The target is the translation elongation factor EFTu-like domain-containing protein.

Target sequence: MAEEKPIGEVTHYYNKIGVAVIKMTSGTLKVGQNIHIQGHSSDFVQEVSSMQIQHDSIKEAKKGDEFGLKVDQPVREDDKVYLVE

Starting nanobody: QVQLQESGGGLVQAGGSLRLSCTTSGFTRSALVYSWFRQAPGEEREFVGAIITFFDYTDYADSVKGRFTISRDNAKNTFYLQMNSLKTEDTAVYYCAATSGGEYELVESYKYWGQGTQVTVSS

Structure prediction before any mutation:
């Protein structure tokens, strides 16, 4: 799929617990959708099983939102996040 | 200009309790991890515990698990180290620190440090 549009980017990664903070830059992301995380050292697809802000789980994230996501593989700051349709 | 300042250190008997405070200022939104470290004479600084503010998640060194608790009061820009069941080996200068790094147990991840507060546990 040649022309994926990024919906977000990784702003931080907590290696010890395997959690990334993702900031939405466009569009809408919902629990249950698949995303492609891509950067210099990262290239994988995973399901969004949960999204968390502080003590709360959220079901939907929109442009400007930040949320925590347990990632299947290590990521780095500035890795791009794409929706897989 | 980021600042951290510890308070609450002192002399306490073994088995006792003490609560340290770290007051923070100058952080913009997204200060990510606040931690406590300690250093005994002749030793390197040692990780004690951390709070990841985005999740309110706390993690501790094995030597203090179950005895020490980190909490914070956002209204006062302060986070705390509650130390219970103190042992003489807990004697050290305690430092609070802050980082945006993900390897929060490593001293080299920290750019901003307090000046330290002495805790002395007598037998």
């Amino acid at each position: 799929m040649a022309e994926e549009k990024p919906i977000g980017e990784v702003t931080h990664y907590y290696n010890k617990i395997g959690v990334a903070v993702i900031k939405m830059t466009s569009g809408t992301l919902k629990v249950g959708q698949n995303i492609h995380i891509q950067g210099h050292s990262s290239d994988f697809v995973q399901e969004v099983s949960s999204m968390q802000i502080q003590h709360d789980s959220i079901k939907e994230a929109k442009k400007g939102d930040e949320f925590g996501l347990k990632v299947d593989q290590p990521v780095r700051e500035d890795d791009k996040v794409y929706l897989v349709e | 200009q980021v600042q951290l300042q510890e308070s609450g250190g002192g002399l306490v008997q073994a088995g006792g309790s003490l609560r340290l405070s770290c007051t923070t200022s100058g952080f913009t939104r997204s200060a990510l991890v606040y931690s406590w470290f300690r250093q005994a004479p002749g030793e390197e600084r040692e990780f004690v515990g951390a709070i990841i503010t985005f999740f309110d998640y706390t993690d501790y060194a094995d030597s203090v698990k179950g005895r020490f608790t980190i909490s914070r009061d956002n209204a006062k820009n302060t986070f705390y180290l509650q130390m219970n069941s103190l042992k003489t080996e807990d004697t050290a200068v305690y430092y609070c620190a802050a980082t945006s790094g993900g390897e929060y147990e490593l001293v080299e991840s920290y750019k901003y440090w307090g000046q330290g507060t002495q805790v002395t546990v007598s037998s």

Every structure here, and every gain, loss or tie, is a computational estimate rather than a measurement.

Quick pass on L32Q: it seems binding-neutral in the prediction. Binder Leu32 in CDR1 (numbered sequentially along the chain) only grazes target Tyr14, while Gln32 rests against target His12 and hydrogen-bonds to it. Binder Phe54 also picks up target Ile53, but the extra contacts bring no clear benefit, so the starting design stays the baseline.

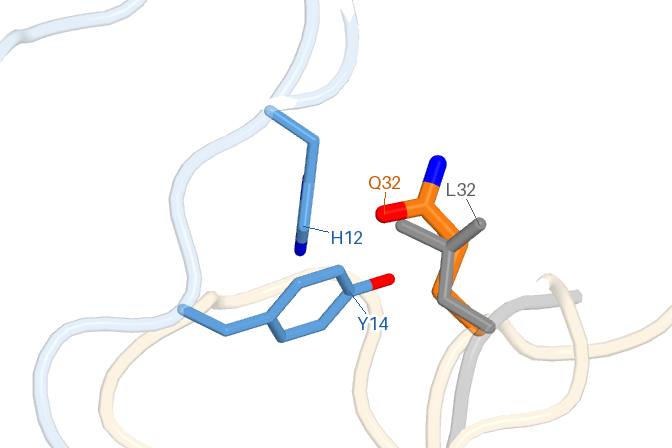
L32Q beside target His12 and Tyr14, with the old side chain gray, the new one orange and target residues blue. In every panel, a dashed line is a polar contact in that particular model; the text follows the consensus of the predictions, so the two can differ.

Honestly, the D59Y mutant looks like a step backward for predicted binding. Binder Asp59 in CDR2 forms a salt bridge with target Lys16, and with tyrosine there the nanobody cannot be placed reliably. Losing the negative charge opposite that lysine is the likely cause.

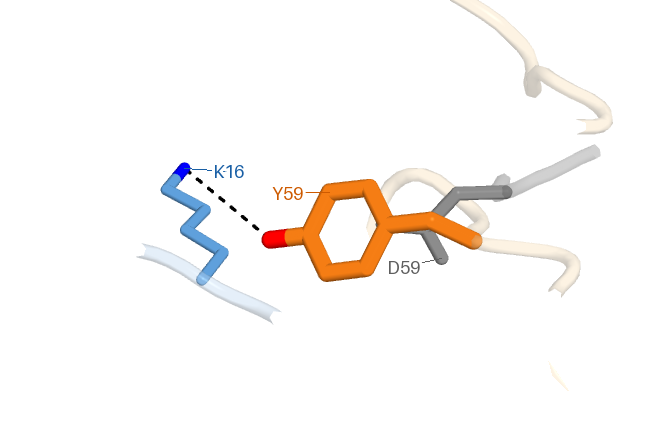
D59Y beside target Lys16.

F55K with D56K and G102N is likely a setback, going by the model. In the baseline, binder Phe55 lies against target Tyr14, Val19 and Gly68, binder Asp56 hydrogen-bonds to target His55, and CDR3's Gly102 skims the target from His12 to Lys16. The mutant has no dependable pose. Lysine probably suits the ring's largely nonpolar patch poorly, though any of the three mutations could contribute.

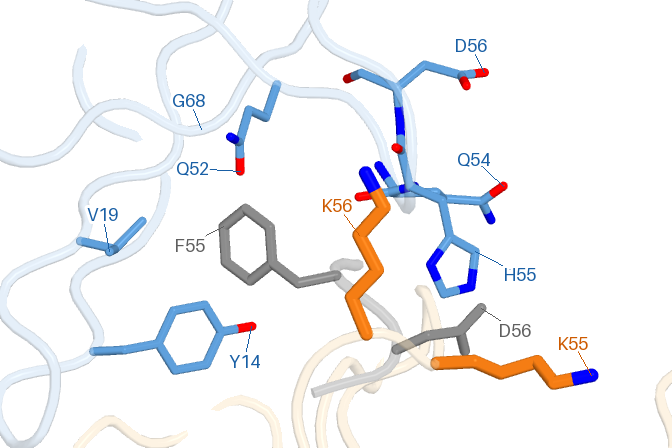
F55K and D56K laid onto the baseline pose, with target Tyr14, Val19, His55 and Gly68.

Predicted binding under L32F, D59I and Y104F is preserved, in a shifted pose. Binder Phe32 reaches target Gln54, Ile59 gives up the salt bridge to target Lys16, and the CDR3 ring at 104 moves from that lysine to target Tyr14. Binder Arg29 gains target Ile53, Glu60 and Asp65, while CDR2 loses target Phe67 and Gly68. The gains and losses may cancel, and the baseline stays.

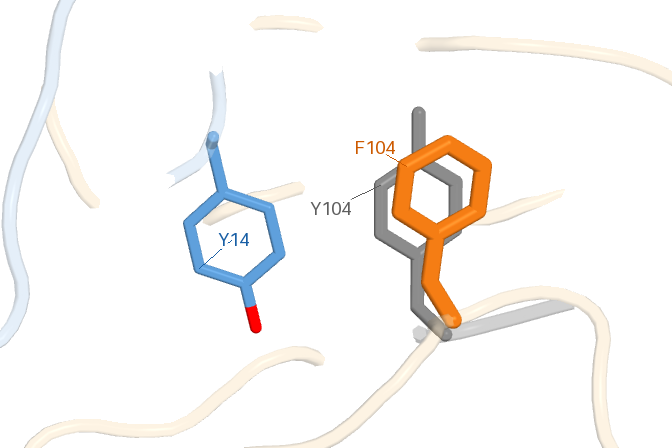
Y104F near target Tyr14, with the old binder laid onto the new pose.

Quick pass on I52V with G101D: computed binding seems about the same. Trimming binder Ile52 in CDR2 keeps target Tyr14 but loses Ile17. CDR3's Gly101 brushes target His12 and Tyr14, and aspartate there finds no lasting partner. The pair is tolerated but not carried forward.

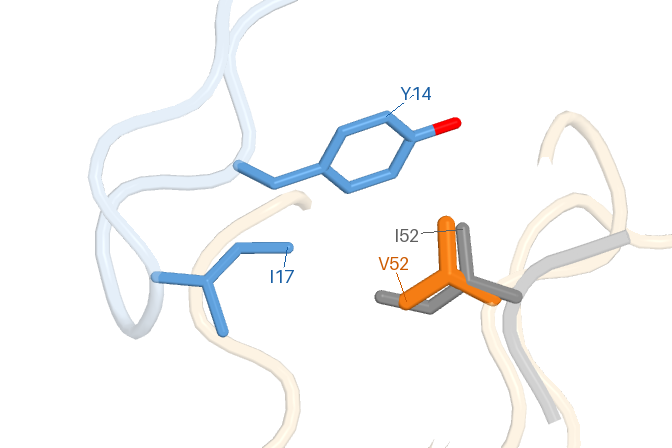
I52V beside target Tyr14 and Ile17.

Honestly, the R29S plus L32K mutant looks like an improvement in the model. Binder Ser29 drops arginine's salt bridge to target Glu66, while Lys32 settles against target His12. Elsewhere, binder Asp59 adds close contact with target Lys16, and binder Tyr104 gains target Tyr14. The CDR1 salt bridge thus appears dispensable, though neither mutation can be credited alone. Both enter the baseline.

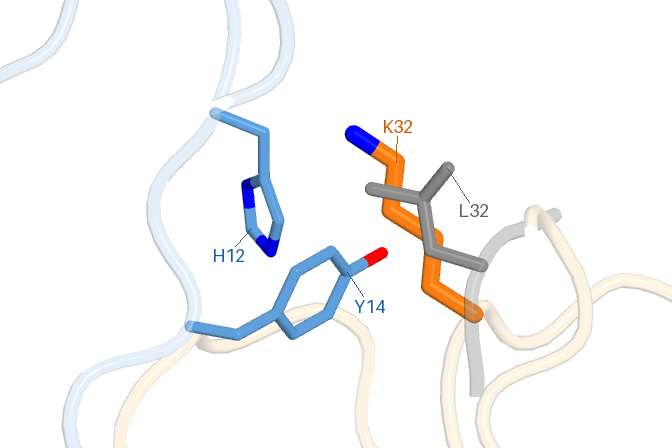
L32K beside target His12 and Tyr14.

T53E with D59S and E103L is predicted to be a major setback. Binder Thr53 and Glu103 have only glancing contact with target Gln54 and Asn15, respectively, whereas Asp59 holds the salt bridge to target Lys16. No convincing pose remains. Losing that bridge may contribute, but the earlier mutant containing D59I held level without it.

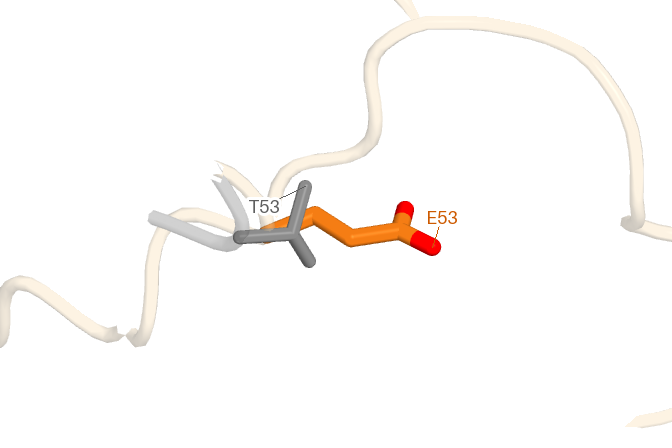
T53E laid onto the baseline pose, with no target residue close enough to draw.

Modelled binding under D56Q, G102L and Y104P is badly impaired. In this baseline, binder Asp56 touches target His55, Gly102 shares a backbone hydrogen bond with target Asn15, and Tyr104 leans on target Tyr14 and Lys16. The mutant's placement is uncertain. Replacing flexible glycine and adding a rigid proline could well distort CDR3, besides removing the aromatic ring.

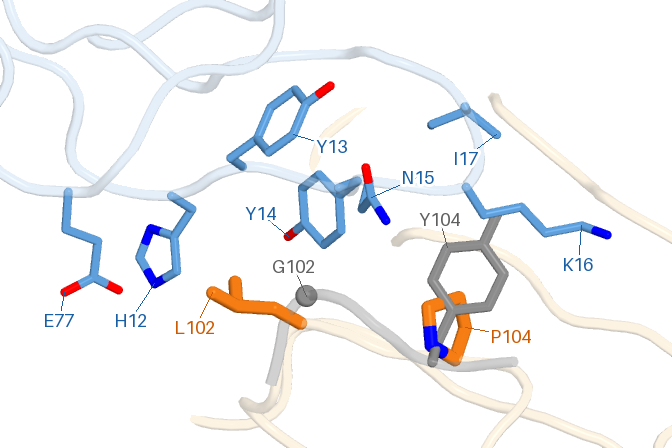
G102L and Y104P near target His12, Tyr14, Asn15 and Lys16.

Quick pass on F54S, Y57K and G102T: the set seems to hurt predicted binding. Binder Ser54 makes a backbone hydrogen bond with target Gln54 but loses the ring's contacts with target Val21, Glu66 and Phe67. Binder Lys57 hardly reaches target Ile17, where tyrosine rested, and Thr102 trades the bond to target Asn15 for contact with His12 and Tyr14. I suspect the lost aromatic packing, though it isn't isolated here.

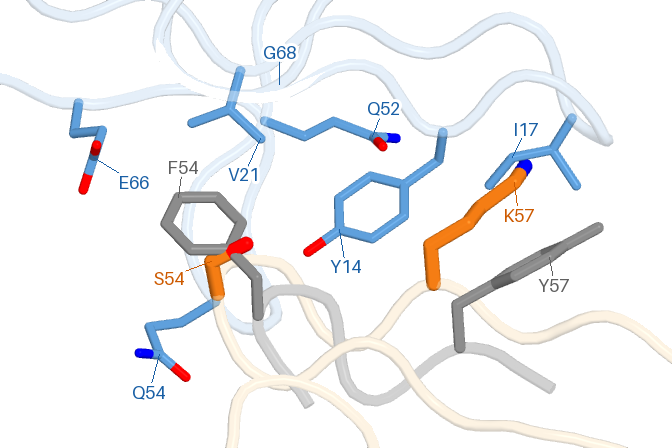
F54S and Y57K with target Ile17, Val21, Gln54 and Glu66.

Honestly, the T53P, F55P and Y57V mutant looks like a big step backward in the prediction. It removes the binder rings covering target Tyr14, Val19, Gly68 and Ile17, and no trustworthy pose emerges. Proline restricts the backbone and lacks an amide hydrogen, so one on each side of binder Phe54 plausibly misshapes CDR2.

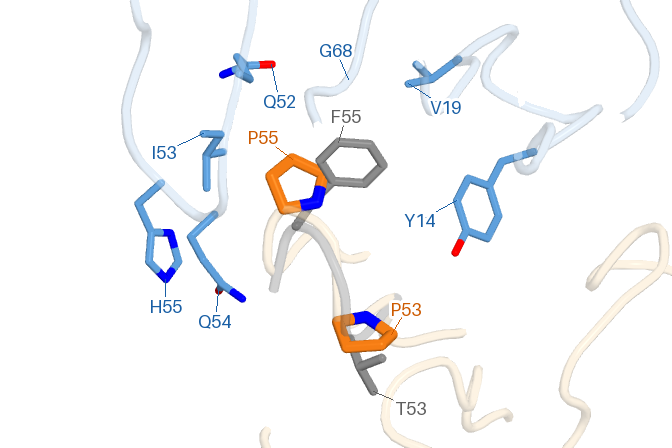
F55P and T53P laid onto the baseline pose, with target Tyr14, Val19, Gln54 and Gly68.

F55L with Y57V and G101S is likely an improvement, as computed. Binder Leu55 keeps target Tyr14 and Val19 but not Gly68, Val57 lets go of target Ile17, and Ser101 only brushes target His12, as glycine did. Meanwhile binder Ile52 gains target Ile17, and binder Thr53 and Asp56 engage target Gln54, through a backbone hydrogen bond and packing respectively. Smaller side chains may let CDR2 seat better. All three join the baseline.

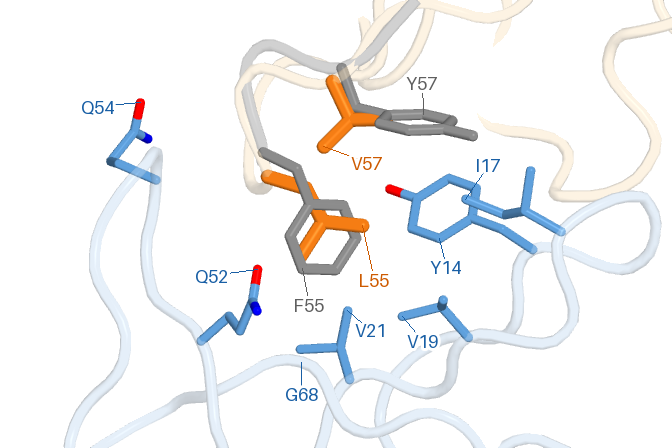
F55L and Y57V with target Tyr14, Ile17, Val19 and Gly68.

Predicted binding to the target under T53L is improved. Binder residue 53 makes the same backbone hydrogen bond to target Gln54 before and after, so the contacts don't explain the gain. Leu53 is carried into the baseline.

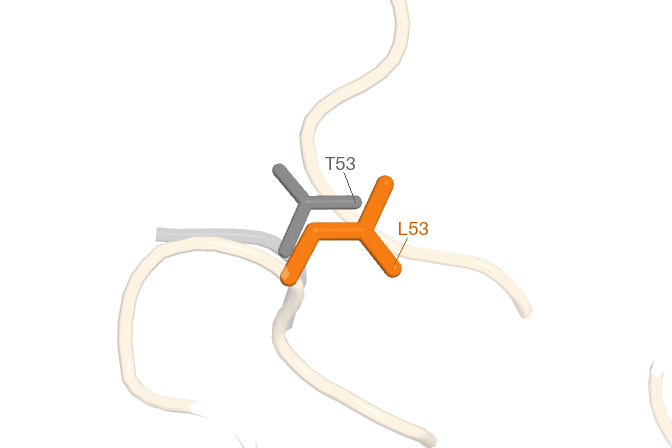
T53L, with no target residue near enough to be shown.

Quick pass on F54Y with L55V: this seems to hurt modelled binding severely. Binder Phe54 sits against target Val21, Glu66 and Phe67 while its backbone bonds to target Gln54, and Leu55 covers target Tyr14 and Val19. The mutant finds no reliable placement. The added hydroxyl may not fit, or the shorter, beta-branched valine may fill its spot poorly.

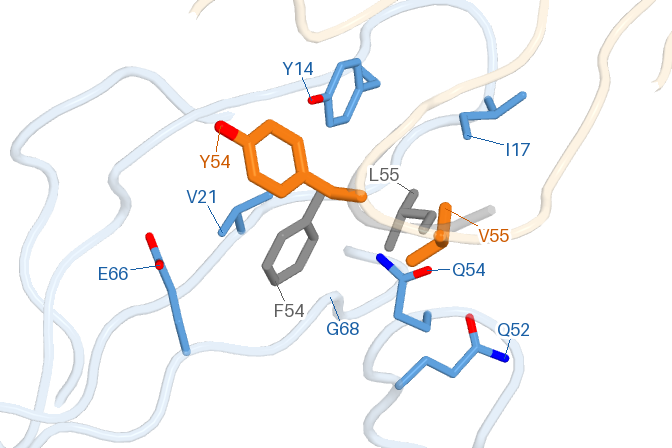
F54Y and L55V laid onto the baseline pose, with target Tyr14, Val21, Gln54 and Glu66.

Honestly, the I52M plus D56N mutant looks like a long step backward for computed binding. Binder Ile52 contacts target Tyr14 and Ile17, and binder Asp56 lies against target Gln54. Both swaps look mild, yet the pose becomes uncertain. Valine was tolerated at 52 earlier, so beta-branching may matter there, or the lost charge at 56 may be responsible.

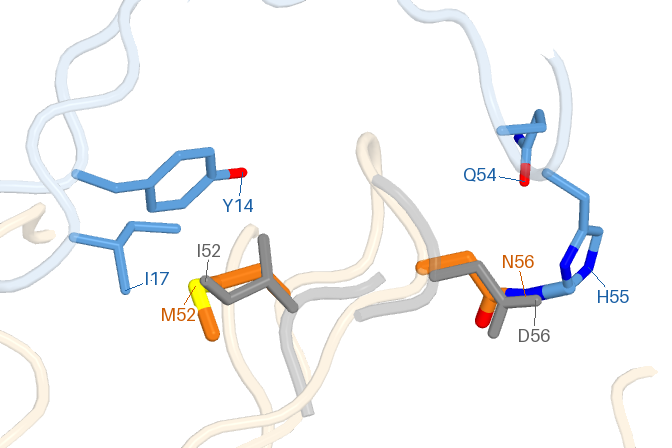
D56N and I52M with target Tyr14, Ile17, Gln54 and His55.

G102K is likely a major setback for predicted binding. Binder Gly102 hydrogen-bonds backbone to backbone with target Asn15, and lysine alone is enough to leave the complex without a credible pose. That close approach probably needs glycine's small size or flexibility, which also fits the losses in the mutants carrying asparagine, leucine or threonine here.

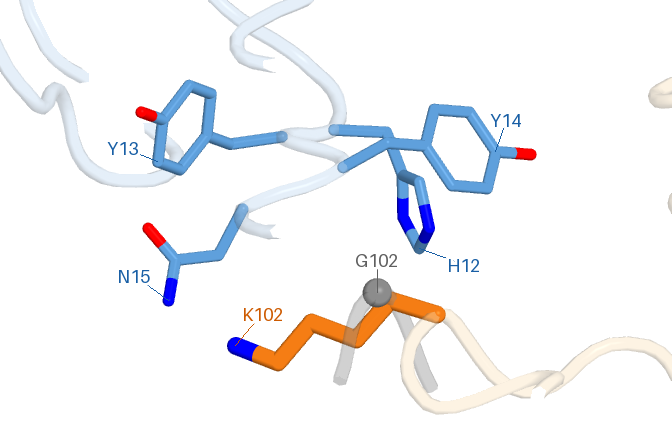
G102K beside target His12, Tyr13, Tyr14 and Asn15.

Expected binding under K32Q, F54Y and L55I is heavily impaired. These alter the binder's contact with target His12 and its cover over target Val19 and Val21, and the model cannot settle on a pose. Again tyrosine at 54 comes with a beta-branched residue at 55, so their effects can't be separated.

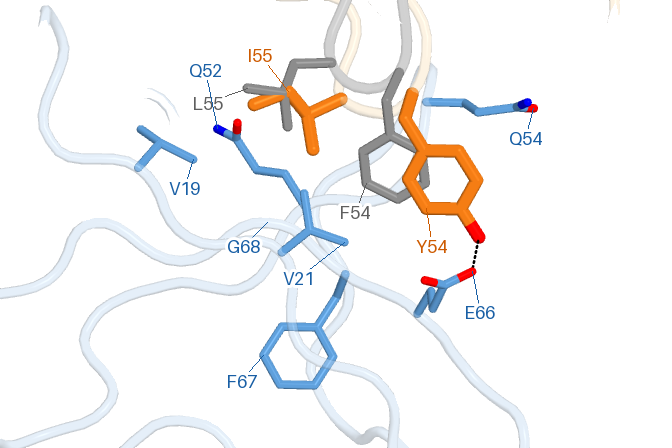
F54Y and L55I with target Val19, Val21, Gln54, Glu66 and Phe67.

Quick pass on F54T with E105Q: it seems to hurt predicted binding a great deal. Binder Thr54 hydrogen-bonds to target Tyr14 but loses Val21, Glu66 and Phe67, and the backbone bonds from binder 53 and 54 to target Gln54 disappear. In CDR3, Gln105 keeps glutamate's contact with target Lys16 and adds a hydrogen bond to Asn15. The new polar contacts apparently can't make up for what is lost.

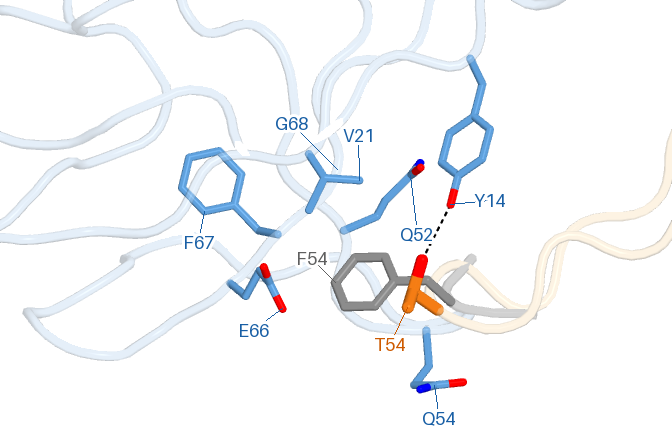
F54T with target Tyr14, Val21, Gln54, Glu66 and Phe67.

Honestly, the Y104E mutant looks like a large step backward in the model. Binder Tyr104 rests on target Tyr14 and Lys16, and glutamate leaves no dependable pose. An acid near a lysine sounds attractive, but this spot seems to need a ring's broad surface, which phenylalanine retained in the earlier neutral mutant.

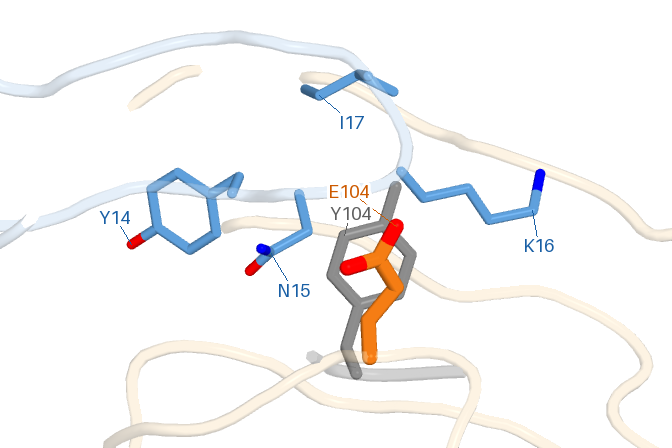
Y104E laid onto the baseline pose, with target Tyr14, Asn15, Lys16 and Ile17.

The best design overall carries R29S, L32K, T53L, F55L, Y57V and G101S. It is predicted to be far better than the start, with moderate confidence in its modelled interface.

Final sequence: QVQLQESGGGLVQAGGSLRLSCTTSGFTSSAKVYSWFRQAPGEEREFVGAIILFLDVTDYADSVKGRFTISRDNAKNTFYLQMNSLKTEDTAVYYCAATSSGEYELVESYKYWGQGTQVTVSS

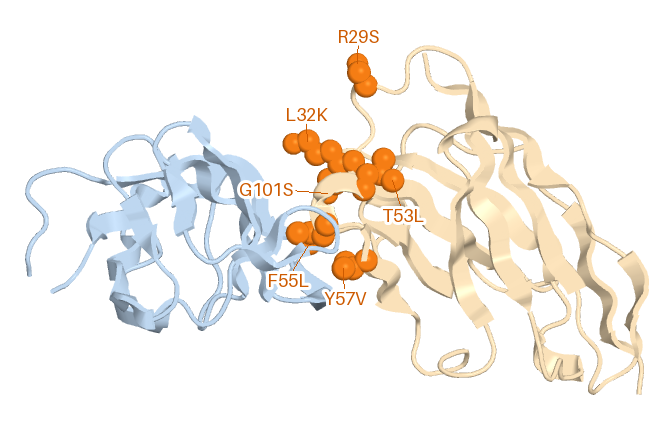
The whole final complex, with the target pale blue, the binder pale orange and side chains that differ from the start as orange spheres.

The predictions favor a hydrophobic CDR2 lying across the target's strands, with backbone hydrogen bonds to target Gln54. That means binder Phe54 over target Val21, Glu66 and Phe67, Leu55 on target Tyr14 and Val19, and Ile52 against target Tyr14 and Ile17. Leucine is preferred to threonine at binder 53, for reasons the contacts don't reveal. Around the target's short helix, they favor binder Asp59 paired with target Lys16, glycine at 102 for the backbone bond to target Asn15, and an aromatic ring at 104. Binder Lys32 on target His12 belongs to a favorable pair of mutations, while the binder's original Arg29 and Tyr57 appear expendable.

The clearest things to avoid on the binder are tyrosine at 59, lysine at 102 and glutamate at 104, each of which lowers predicted binding alone. Combined mutants also argue, less directly, against replacing Phe54 or Asp56, adding other side chains at 102, or putting proline into these loops. Extra hydrogen bonds are no guarantee of a predicted gain, especially when they come at the cost of nonpolar packing.